# Recognizing a mixed polar and nonpolar face on a WYL domain

On this WYL domain-containing protein, acidic and basic side chains project from β-strands right beside hydrophobic ones. A binder must cover the nonpolar surface without leaving the neighbouring charges stripped of both water and partners. Nothing here was assayed: all structures and effects on binding are a model's predictions.

Target sequence: MKILAEPIDAIVKFKGKEKPIPYKFRYSDAYGRLQEVRVDRILFCDEIKIAGIRALVYRCQSIVNGVEKLYELKYIVPECRWELYKM

Starting design, a 94-residue minibinder: SSRLLHRLIERVNEIGEEMMREEGISEDEGEENNPALALMYLFARVMNRNRGLSVRERFELFVREAEKRKRKYGEAYGRMLEEAKRDLERILNQ

Structure prediction before any mutation:
């Protein structure tokens, strides 16, 4: 299985908590064009460690052009950066 | 440090959200018609695409890139950018 980790730009709210709440992000499609997605629902968030690196994994749902999309956003805590998995 | 970056990200996003509220811009507006999102995405990209640079160097790069967009987005963007420059500089100097 190929891991499709794509770096993304995400807009978040912290709401006085240490865990960021993503609500919009953008990614580059196959043509290099930026596509923006609103995070409609966060189903859950888990903390994991990968090779000692703390990450938060958000299982998300969005309706895009009438179609339900399920995907994961991963927040690499020490780097303060976001990756998109499966969309 | 991740605490420093979190403070900078939080402040930029607070400024952007405040601008959207003051200008009556819906959060659902896409980046092309939402100067606050344009600034917030630019900050996120610069910070994450230049990790070989210091946080100060990335901040300076952000300012240069954000200044290029002032004509596109107009006066409200310009005021928001000036507030961001002040506040982020203050955070960096602590």
């Amino acid at each position: 299985m190929k891991i499709l980790a794509e770096p993304i730009d995400a807009i978040v709210k912290f709401k006085g908590k240490e865990k960021p709440i993503p609500y919009k992000f953008r990614y580059s499609d196959a043509y290099g064009r930026l596509q923006e997605v609103r995070v409609d629902r966060i189903l859950f968030c888990d903390e994991i460690k990968i090779a000692g690196i703390r990450a938060l994994v958000y299982r998300c749902q969005s309706i895009v052009n009438g179609v339900e999309k399920l995907y994961e956003l991963k927040y690499i805590v020490p780097e303060c950066r976001w990756e998109l998995y499966k969309m | 440090s991740s605490r420093l970056l979190h403070r900078l990200i939080e402040r930029v996003n607070e400024i952007g959200e405040e601008m959207m509220r003051e200008e009556g811009i819906s959060e659902d507006e896409g980046e092309e018609n939402n100067p606050a999102l344009a600034l917030m995405y630019l900050f996120a990209r610069v910070m994450n695409r230049n990790r070989g640079l210091s946080v100060r160097e990335r901040f300076e790069l952000f300012v240069r890139e954000a200044e290029k967009r002032k004509r596109k987005y107009g006066e409200a963007y310009g005021r928001m950018l000036e507030e961001a420059k002040r506040d982020l500089e203050r955070i960096l100097n602590q």

The binder meets the site with helix 1, helix 2 and nearby loops. Every mutation is in the binder, and each variant is made from and compared with the current lead, initially the starting design.

## Helix 2 and its surroundings

The mutation p.Tyr41Leu replaces a helix 2 ring that lies against the target's Asp9, Ile11, Phe25, Arg26 and Glu36 and hydrogen-bonds to Glu36. The predicted interaction is much weaker than the current lead's. No reliable binding mode emerges, suggesting that hydrophobicity alone cannot replace a broad ring.

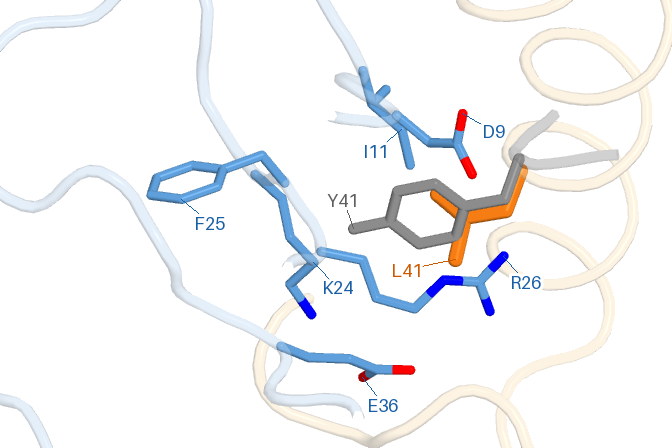
The p.Tyr41Leu site near target Ile11, Phe25 and Glu36, with the old side chain gray, the new one orange and target residues blue. Here and below, any dashes link polar atoms that lie close in one sampled model; only those that persist from model to model count as bonds in the text.

In p.Ile9Leu/p.Glu31Ala/p.Tyr41Asn, the same tyrosine changes along with Ile9, which rests on target Phe14, and Glu31, which pairs with target Arg26. Our model suggests that this severely hinders recognition. It cannot place the binder confidently, and the loss cannot be divided among the mutations.

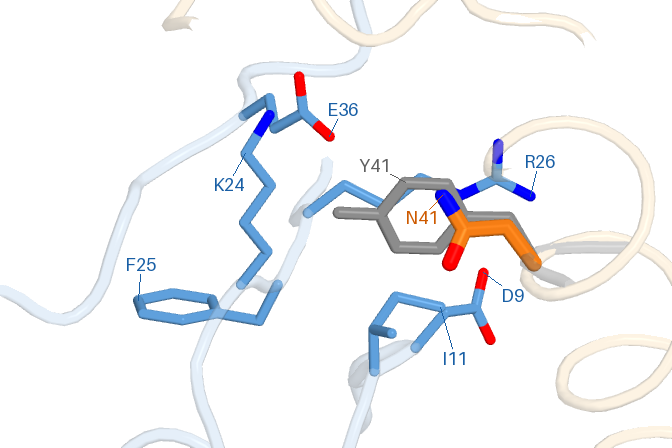
The p.Tyr41Asn site, overlaid on the earlier pose, with target Ile11, Arg26 and Glu36.

The variant p.Leu5Pro/p.Asp28Ile/p.Ala44Ile alters Leu5, which contacts target Cys80, Asp28, which salt-bridges target Arg38, and Ala44, which grazes target Asp9 and Ala10. Predicted binding declines sharply. Pro5 scarcely reaches Cys80, while Ile44 leans on Asp9. Ile28 touches Arg38 and forms a backbone hydrogen bond to target Lys24, but offers no charge. The lost ion pair and a proline within helix 1 are both plausible causes.

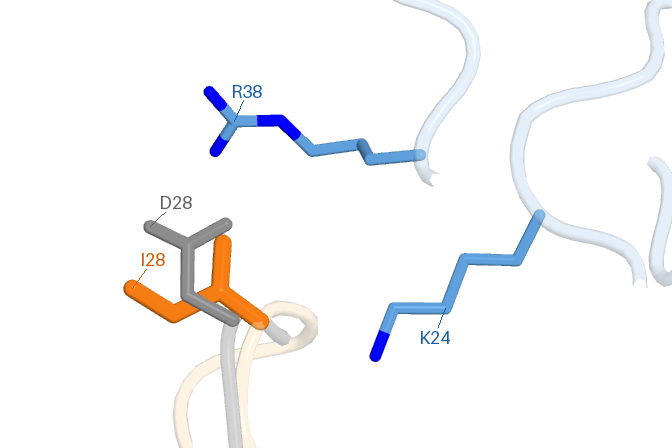
The p.Asp28Ile site with target Lys24 and Arg38.

With p.Tyr41Lys, a flexible cation replaces the ring between target Asp9, Arg26 and Glu36. The modelled interaction loses much of its strength, and no dependable pose remains. The nearby acids apparently cannot compensate for the missing ring.

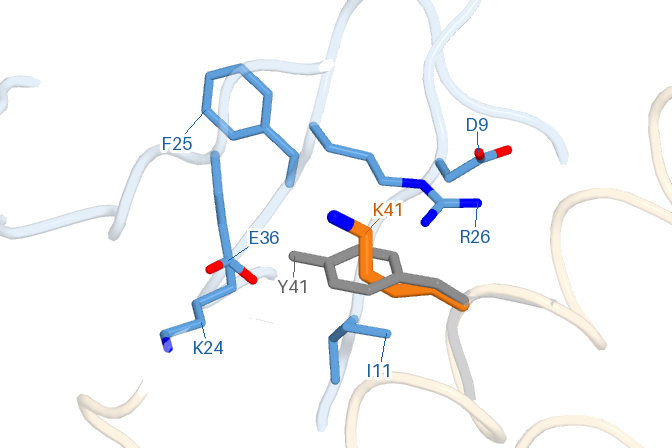
The p.Tyr41Lys site, overlaid on the earlier pose, with target Asp9, Arg26 and Glu36.

The mutation p.Tyr41Met offers a pliable, nonpolar chain where the tyrosine meets target Ile11 and Phe25. The model indicates far poorer recognition, without a convincing complex. Methionine probably lacks the flat, rigid surface needed here.

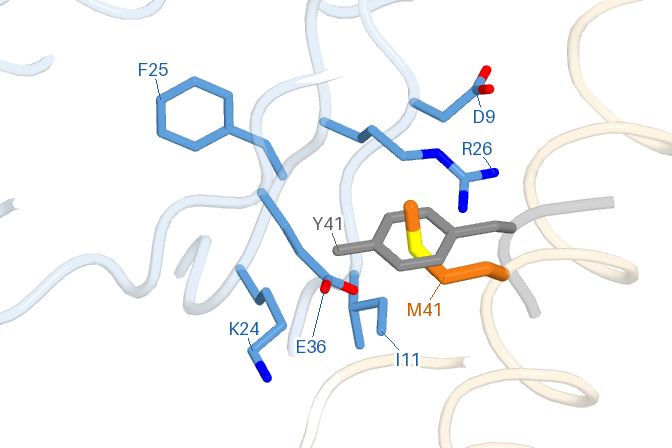
The p.Tyr41Met site with target Ile11, Phe25 and Arg26.

Next, p.Leu42Ala trims a helix 2 residue with no persistent target contact. Predicted binding holds steady, and the lead is unchanged. Ala42 also stays clear of the target, which probably explains the tolerance despite some shifted contacts elsewhere.

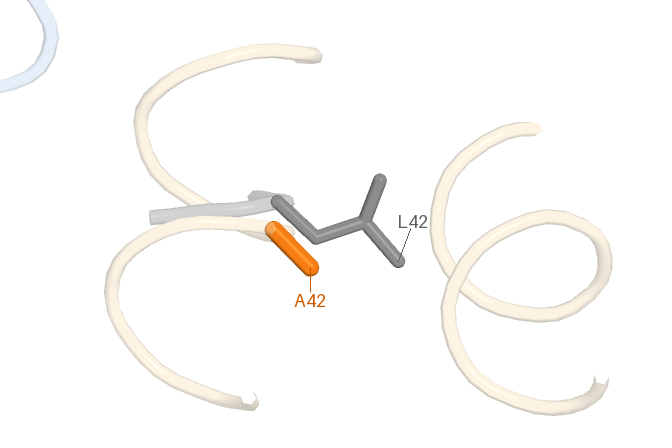
The p.Leu42Ala site, with no target residue close enough to draw.

In p.Glu29Tyr/p.Tyr41His/p.Ala44Phe, the tyrosine changes together with Glu29, whose backbone bonds to target Lys24, and Ala44, beside target Asp9 and Ala10. The computed interaction is far weaker, with no trustworthy pose. Histidine may be too small a ring, or phenylalanine may crowd the strand; neither is tested alone.

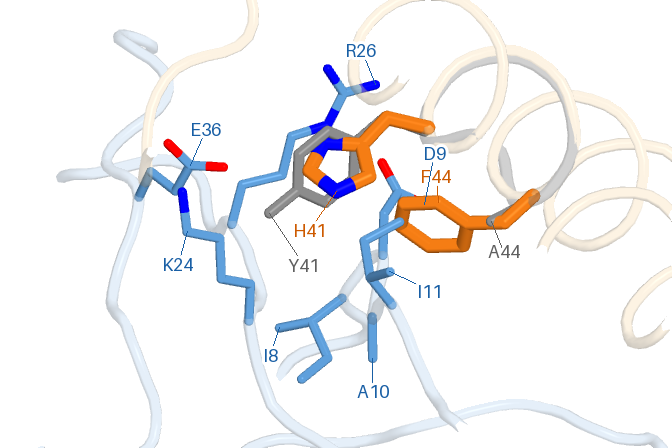
The p.Tyr41His/p.Ala44Phe sites, overlaid on the earlier pose, with target Asp9, Ala10, Ile11 and Glu36.

Alone, p.Tyr41Asn puts a small amide in place of the ring that hydrogen-bonds to target Glu36. Our model suggests greatly impaired recognition and settles on no pose. Asparagine probably spans too little of the site, and it could by itself account for the earlier combined variant's decline.

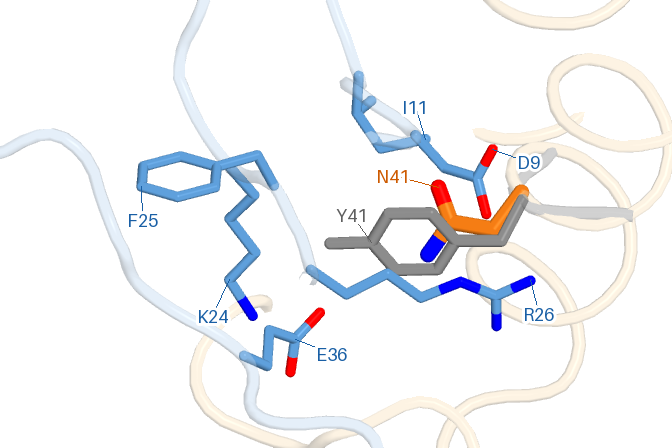
The lone p.Tyr41Asn mutation, overlaid on the earlier pose, with target Ile11, Phe25 and Glu36.

The variant p.Leu5Arg/p.Glu27His/p.Tyr41Glu changes the tyrosine, Leu5 against target Cys80, and Glu27, which pairs with target Lys13 and bonds through its backbone to target Lys24. Predicted binding falls steeply. The binder adopts a different pose: Glu41 hydrogen-bonds to target Tyr85, Arg5 brushes target Glu6, and His27 has no lasting partner. These contacts likely reflect loss of the original fit.

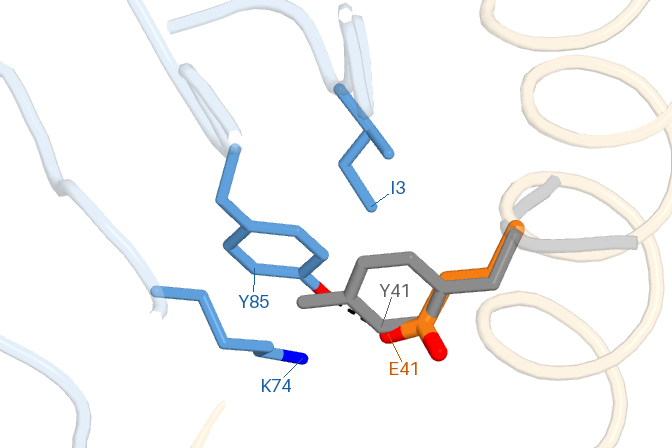
The p.Tyr41Glu site, with the old binder overlaid on the new pose, near target Ile3, Lys74 and Tyr85.

## The loop between the helices

The mutation p.Gly30Pro replaces a loop glycine that only skims target Glu36. The predicted interaction gains strength, and this variant becomes the current lead. Pro30 lightly touches target Lys24 and Glu36, while binder Glu27 now rests against target Tyr23. With so little direct contact, proline may help by stiffening the loop in a suitable shape.

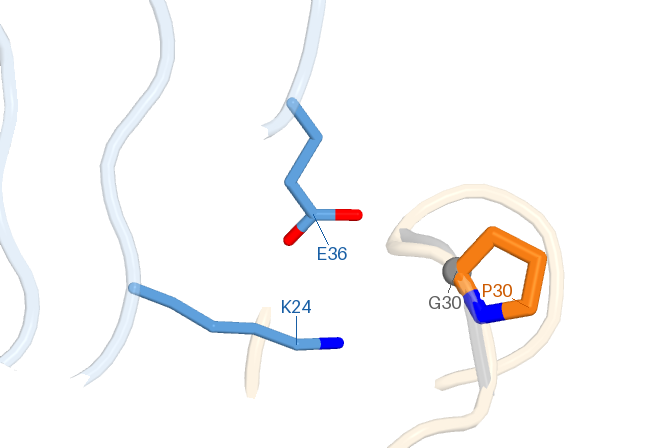
The p.Gly30Pro site with target Lys24 and Glu36.

## Helix 1 and the adjoining loop

At the start of helix 1, p.Ser2Thr adds a methyl group to a residue lying against target Pro78. The model suggests that this hinders recognition. Thr2 contacts target Cys80 instead, and binder Arg45 loses a salt bridge to target Asp9. The branched side chain may nudge the binder out of position.

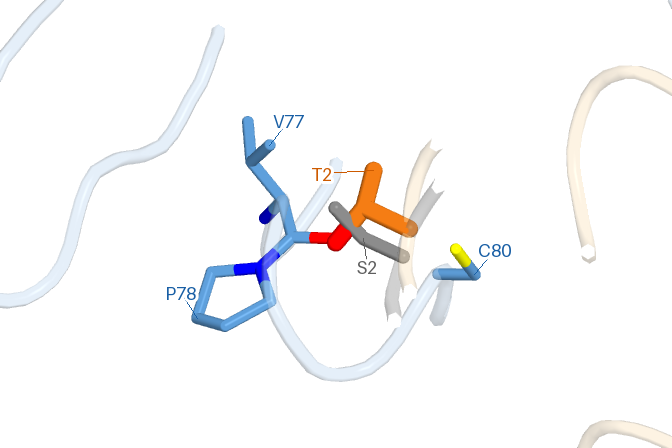
The p.Ser2Thr site with target Val77, Pro78 and Cys80.

The mutation p.Glu10Lys reverses the charge of a side chain resting on target Phe14. Predicted binding improves, and the mutation joins the lead. Lys10 still lies on Phe14; elsewhere, binder Arg51 gains contact with target Arg81 while binder Arg45 leaves target Asp9. These shifts do not clearly explain the gain, though a long cationic chain may suit an aromatic neighbour better than a carboxylate does.

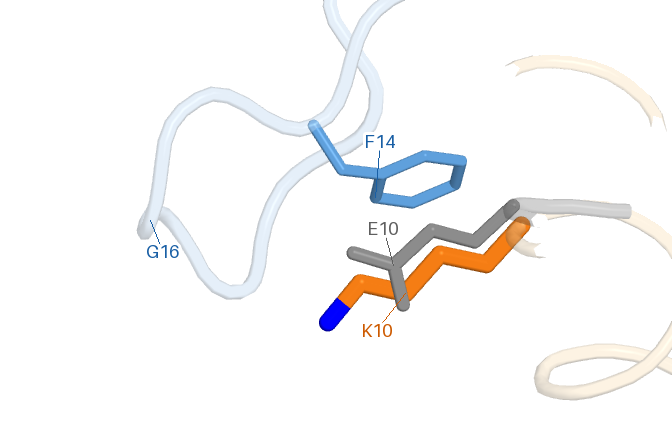
The p.Glu10Lys site with target Phe14 and Gly16.

In p.Ile9Leu/p.Glu27Pro/p.Asp28Asn, Ile9 on target Phe14 changes along with the loop acids that pair with target Lys13 and Arg38. The modelled interaction roughly keeps its strength, and the lead stands. Leu9 contacts target Cys80. Pro27 and Asn28 lack the salt bridges, but both make backbone hydrogen bonds to target Lys24. A new pairing of binder Glu17 with Lys13 may offset the losses.

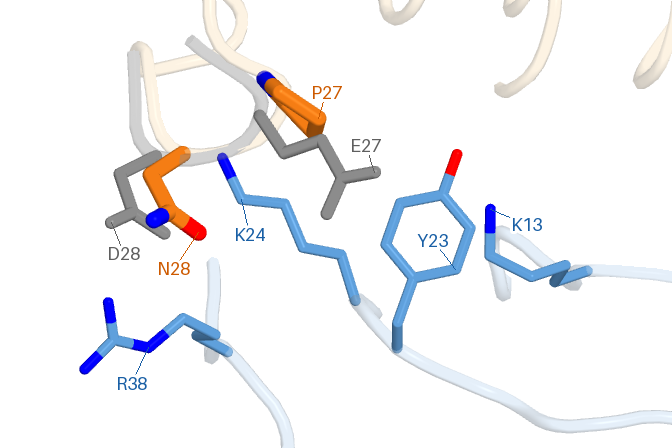
The p.Glu27Pro/p.Asp28Asn sites with target Lys13, Tyr23, Lys24 and Arg38.

The mutation p.Lys10Asn shortens and neutralizes the side chain lying on target Phe14. Our model suggests poorer recognition. Asn10 still touches Phe14 and hydrogen-bonds to its backbone, but the binder loses its Ser2 contact with target Pro78 and its Glu27 bridge to target Lys13. The added bond apparently does not repay these losses.

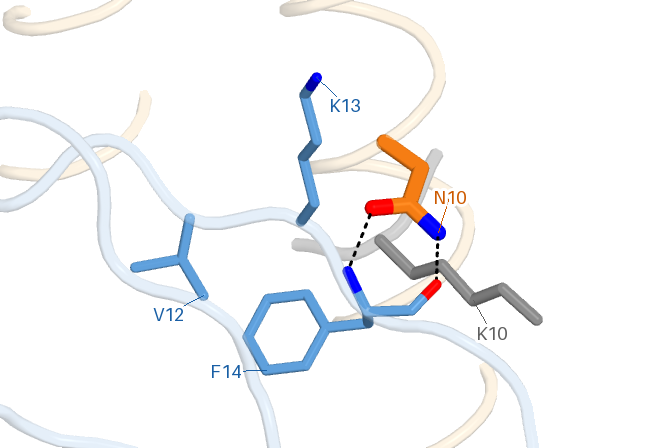
The p.Lys10Asn site with target Val12, Lys13 and Phe14.

The variant p.Ile9Ala/p.Glu17Lys/p.Pro30Thr alters Ile9 on target Phe14, Glu17 against target Lys13, and the loop proline. Predicted binding drops markedly. Ala9 hardly reaches Phe14, Lys17 has no stable contact, and Thr30 only skims target Lys24 and Glu36. Reduced packing, repulsion from Lys13 and a looser loop could each contribute.

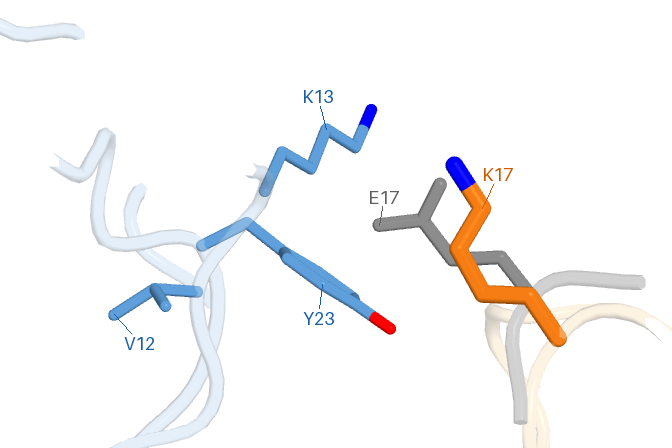
The p.Glu17Lys site with target Val12, Lys13 and Tyr23.

By itself, p.Ile9Leu moves the branch point of the side chain on target Phe14. The computed interaction is about as strong as before, so the lead retains isoleucine. Leu9 touches both Phe14 and target Cys80, suggesting that either hydrophobic shape fits.

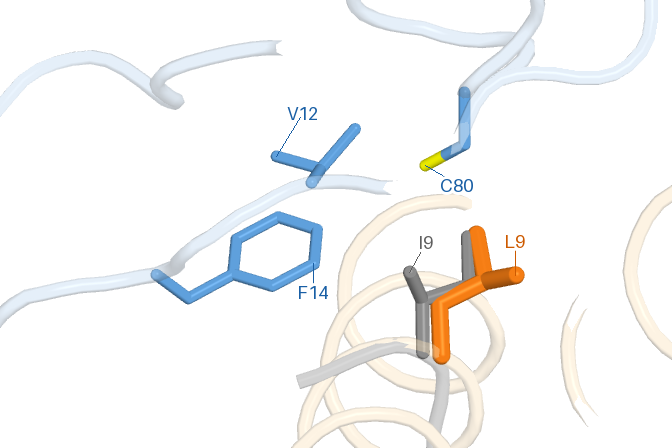
The p.Ile9Leu site with target Val12, Phe14 and Cys80.

## The helices and loop across the strands

In p.Asn13Met/p.Tyr41Trp/p.Arg45Tyr, the tyrosine spanning the strands changes together with Asn13, now only grazing target Ile11 and Val12, and Arg45, close to the like-charged target Arg26. The model suggests enhanced recognition, and all these mutations enter the lead.

Met13 packs against target Ile11, Val12 and Phe14. Trp41 lacks the tyrosine's hydrogen bonds but keeps its packing partners and extends to target Ala10 and Lys24. Tyr45 just brushes target Asp9 and carries no charge to repel Arg26. Broader coverage and reduced repulsion are plausible reasons, but no mutation can be credited individually.

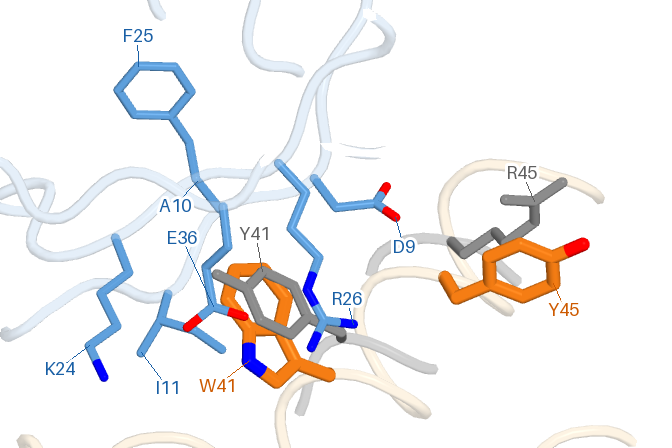
The p.Tyr41Trp/p.Arg45Tyr sites with target Asp9, Ala10, Ile11, Lys24 and Arg26.

The variant p.Asp28Trp/p.Trp41Ser/p.Asn48Tyr replaces that tryptophan, Asp28, which bonds to target Tyr23 and Arg38, and Asn48, which hydrogen-bonds to target Asp9. Predicted binding deteriorates greatly, and no credible pose is found. Losing the large ring is the likeliest cause, given the other results at position 41, although the added bulk elsewhere may also interfere.

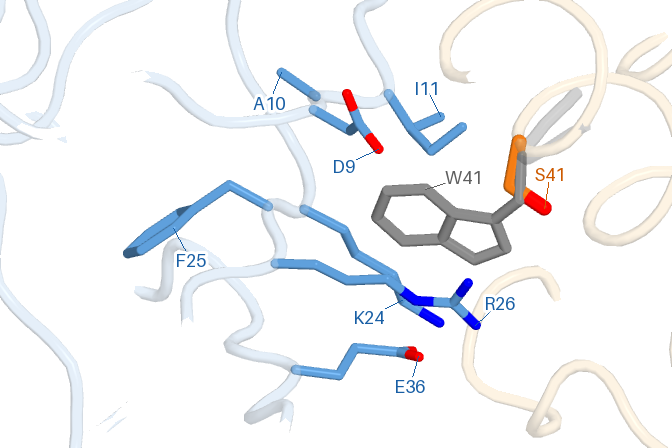
The p.Trp41Ser site, overlaid on the earlier pose, with target Ile11, Phe25 and Arg26.

## The whole interface

The best design overall is p.Glu10Lys/p.Asn13Met/p.Gly30Pro/p.Tyr41Trp/p.Arg45Tyr. It is predicted to bind far better than the starting design, with a confidently modelled interface.

Final sequence: SSRLLHRLIKRVMEIGEEMMREEGISEDEPEENNPALALMWLFAYVMNRNRGLSVRERFELFVREAEKRKRKYGEAYGRMLEEAKRDLERILNQ

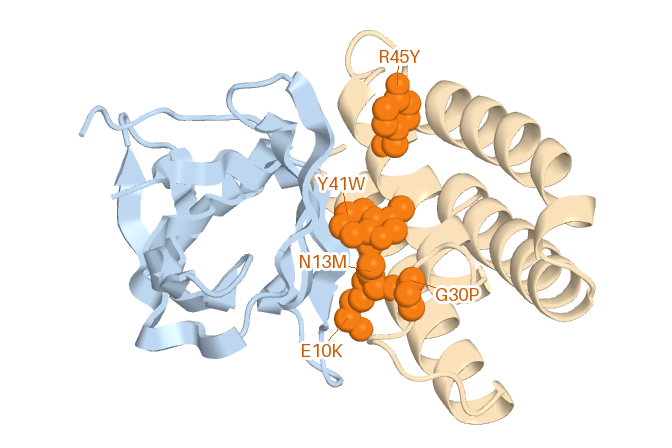
The final complex, with the target pale blue, the binder pale orange and side chains that differ from the start as orange spheres.

Above all, the predictions favor a large aromatic at binder position 41, tyrosine or tryptophan, spread across target Asp9, Ile11, Phe25, Arg26 and Glu36. Every variant with a smaller or non-aromatic residue there fares far worse.

Along helix 1, they favor isoleucine or leucine at position 9 and lysine at 10 beside target Phe14, with serine rather than threonine at 2. Methionine at 13 and tyrosine at 45 have support only in combination with Trp41.

In the loop, they favor proline at 30. Binder acids at 27, 28 and 31 complement target Lys13, Arg38 and Arg26, although the first two appear replaceable in at least one combination. On evidence from combined mutations only, the predictions also caution against proline at 5, alanine at 9 and a positive charge at 17.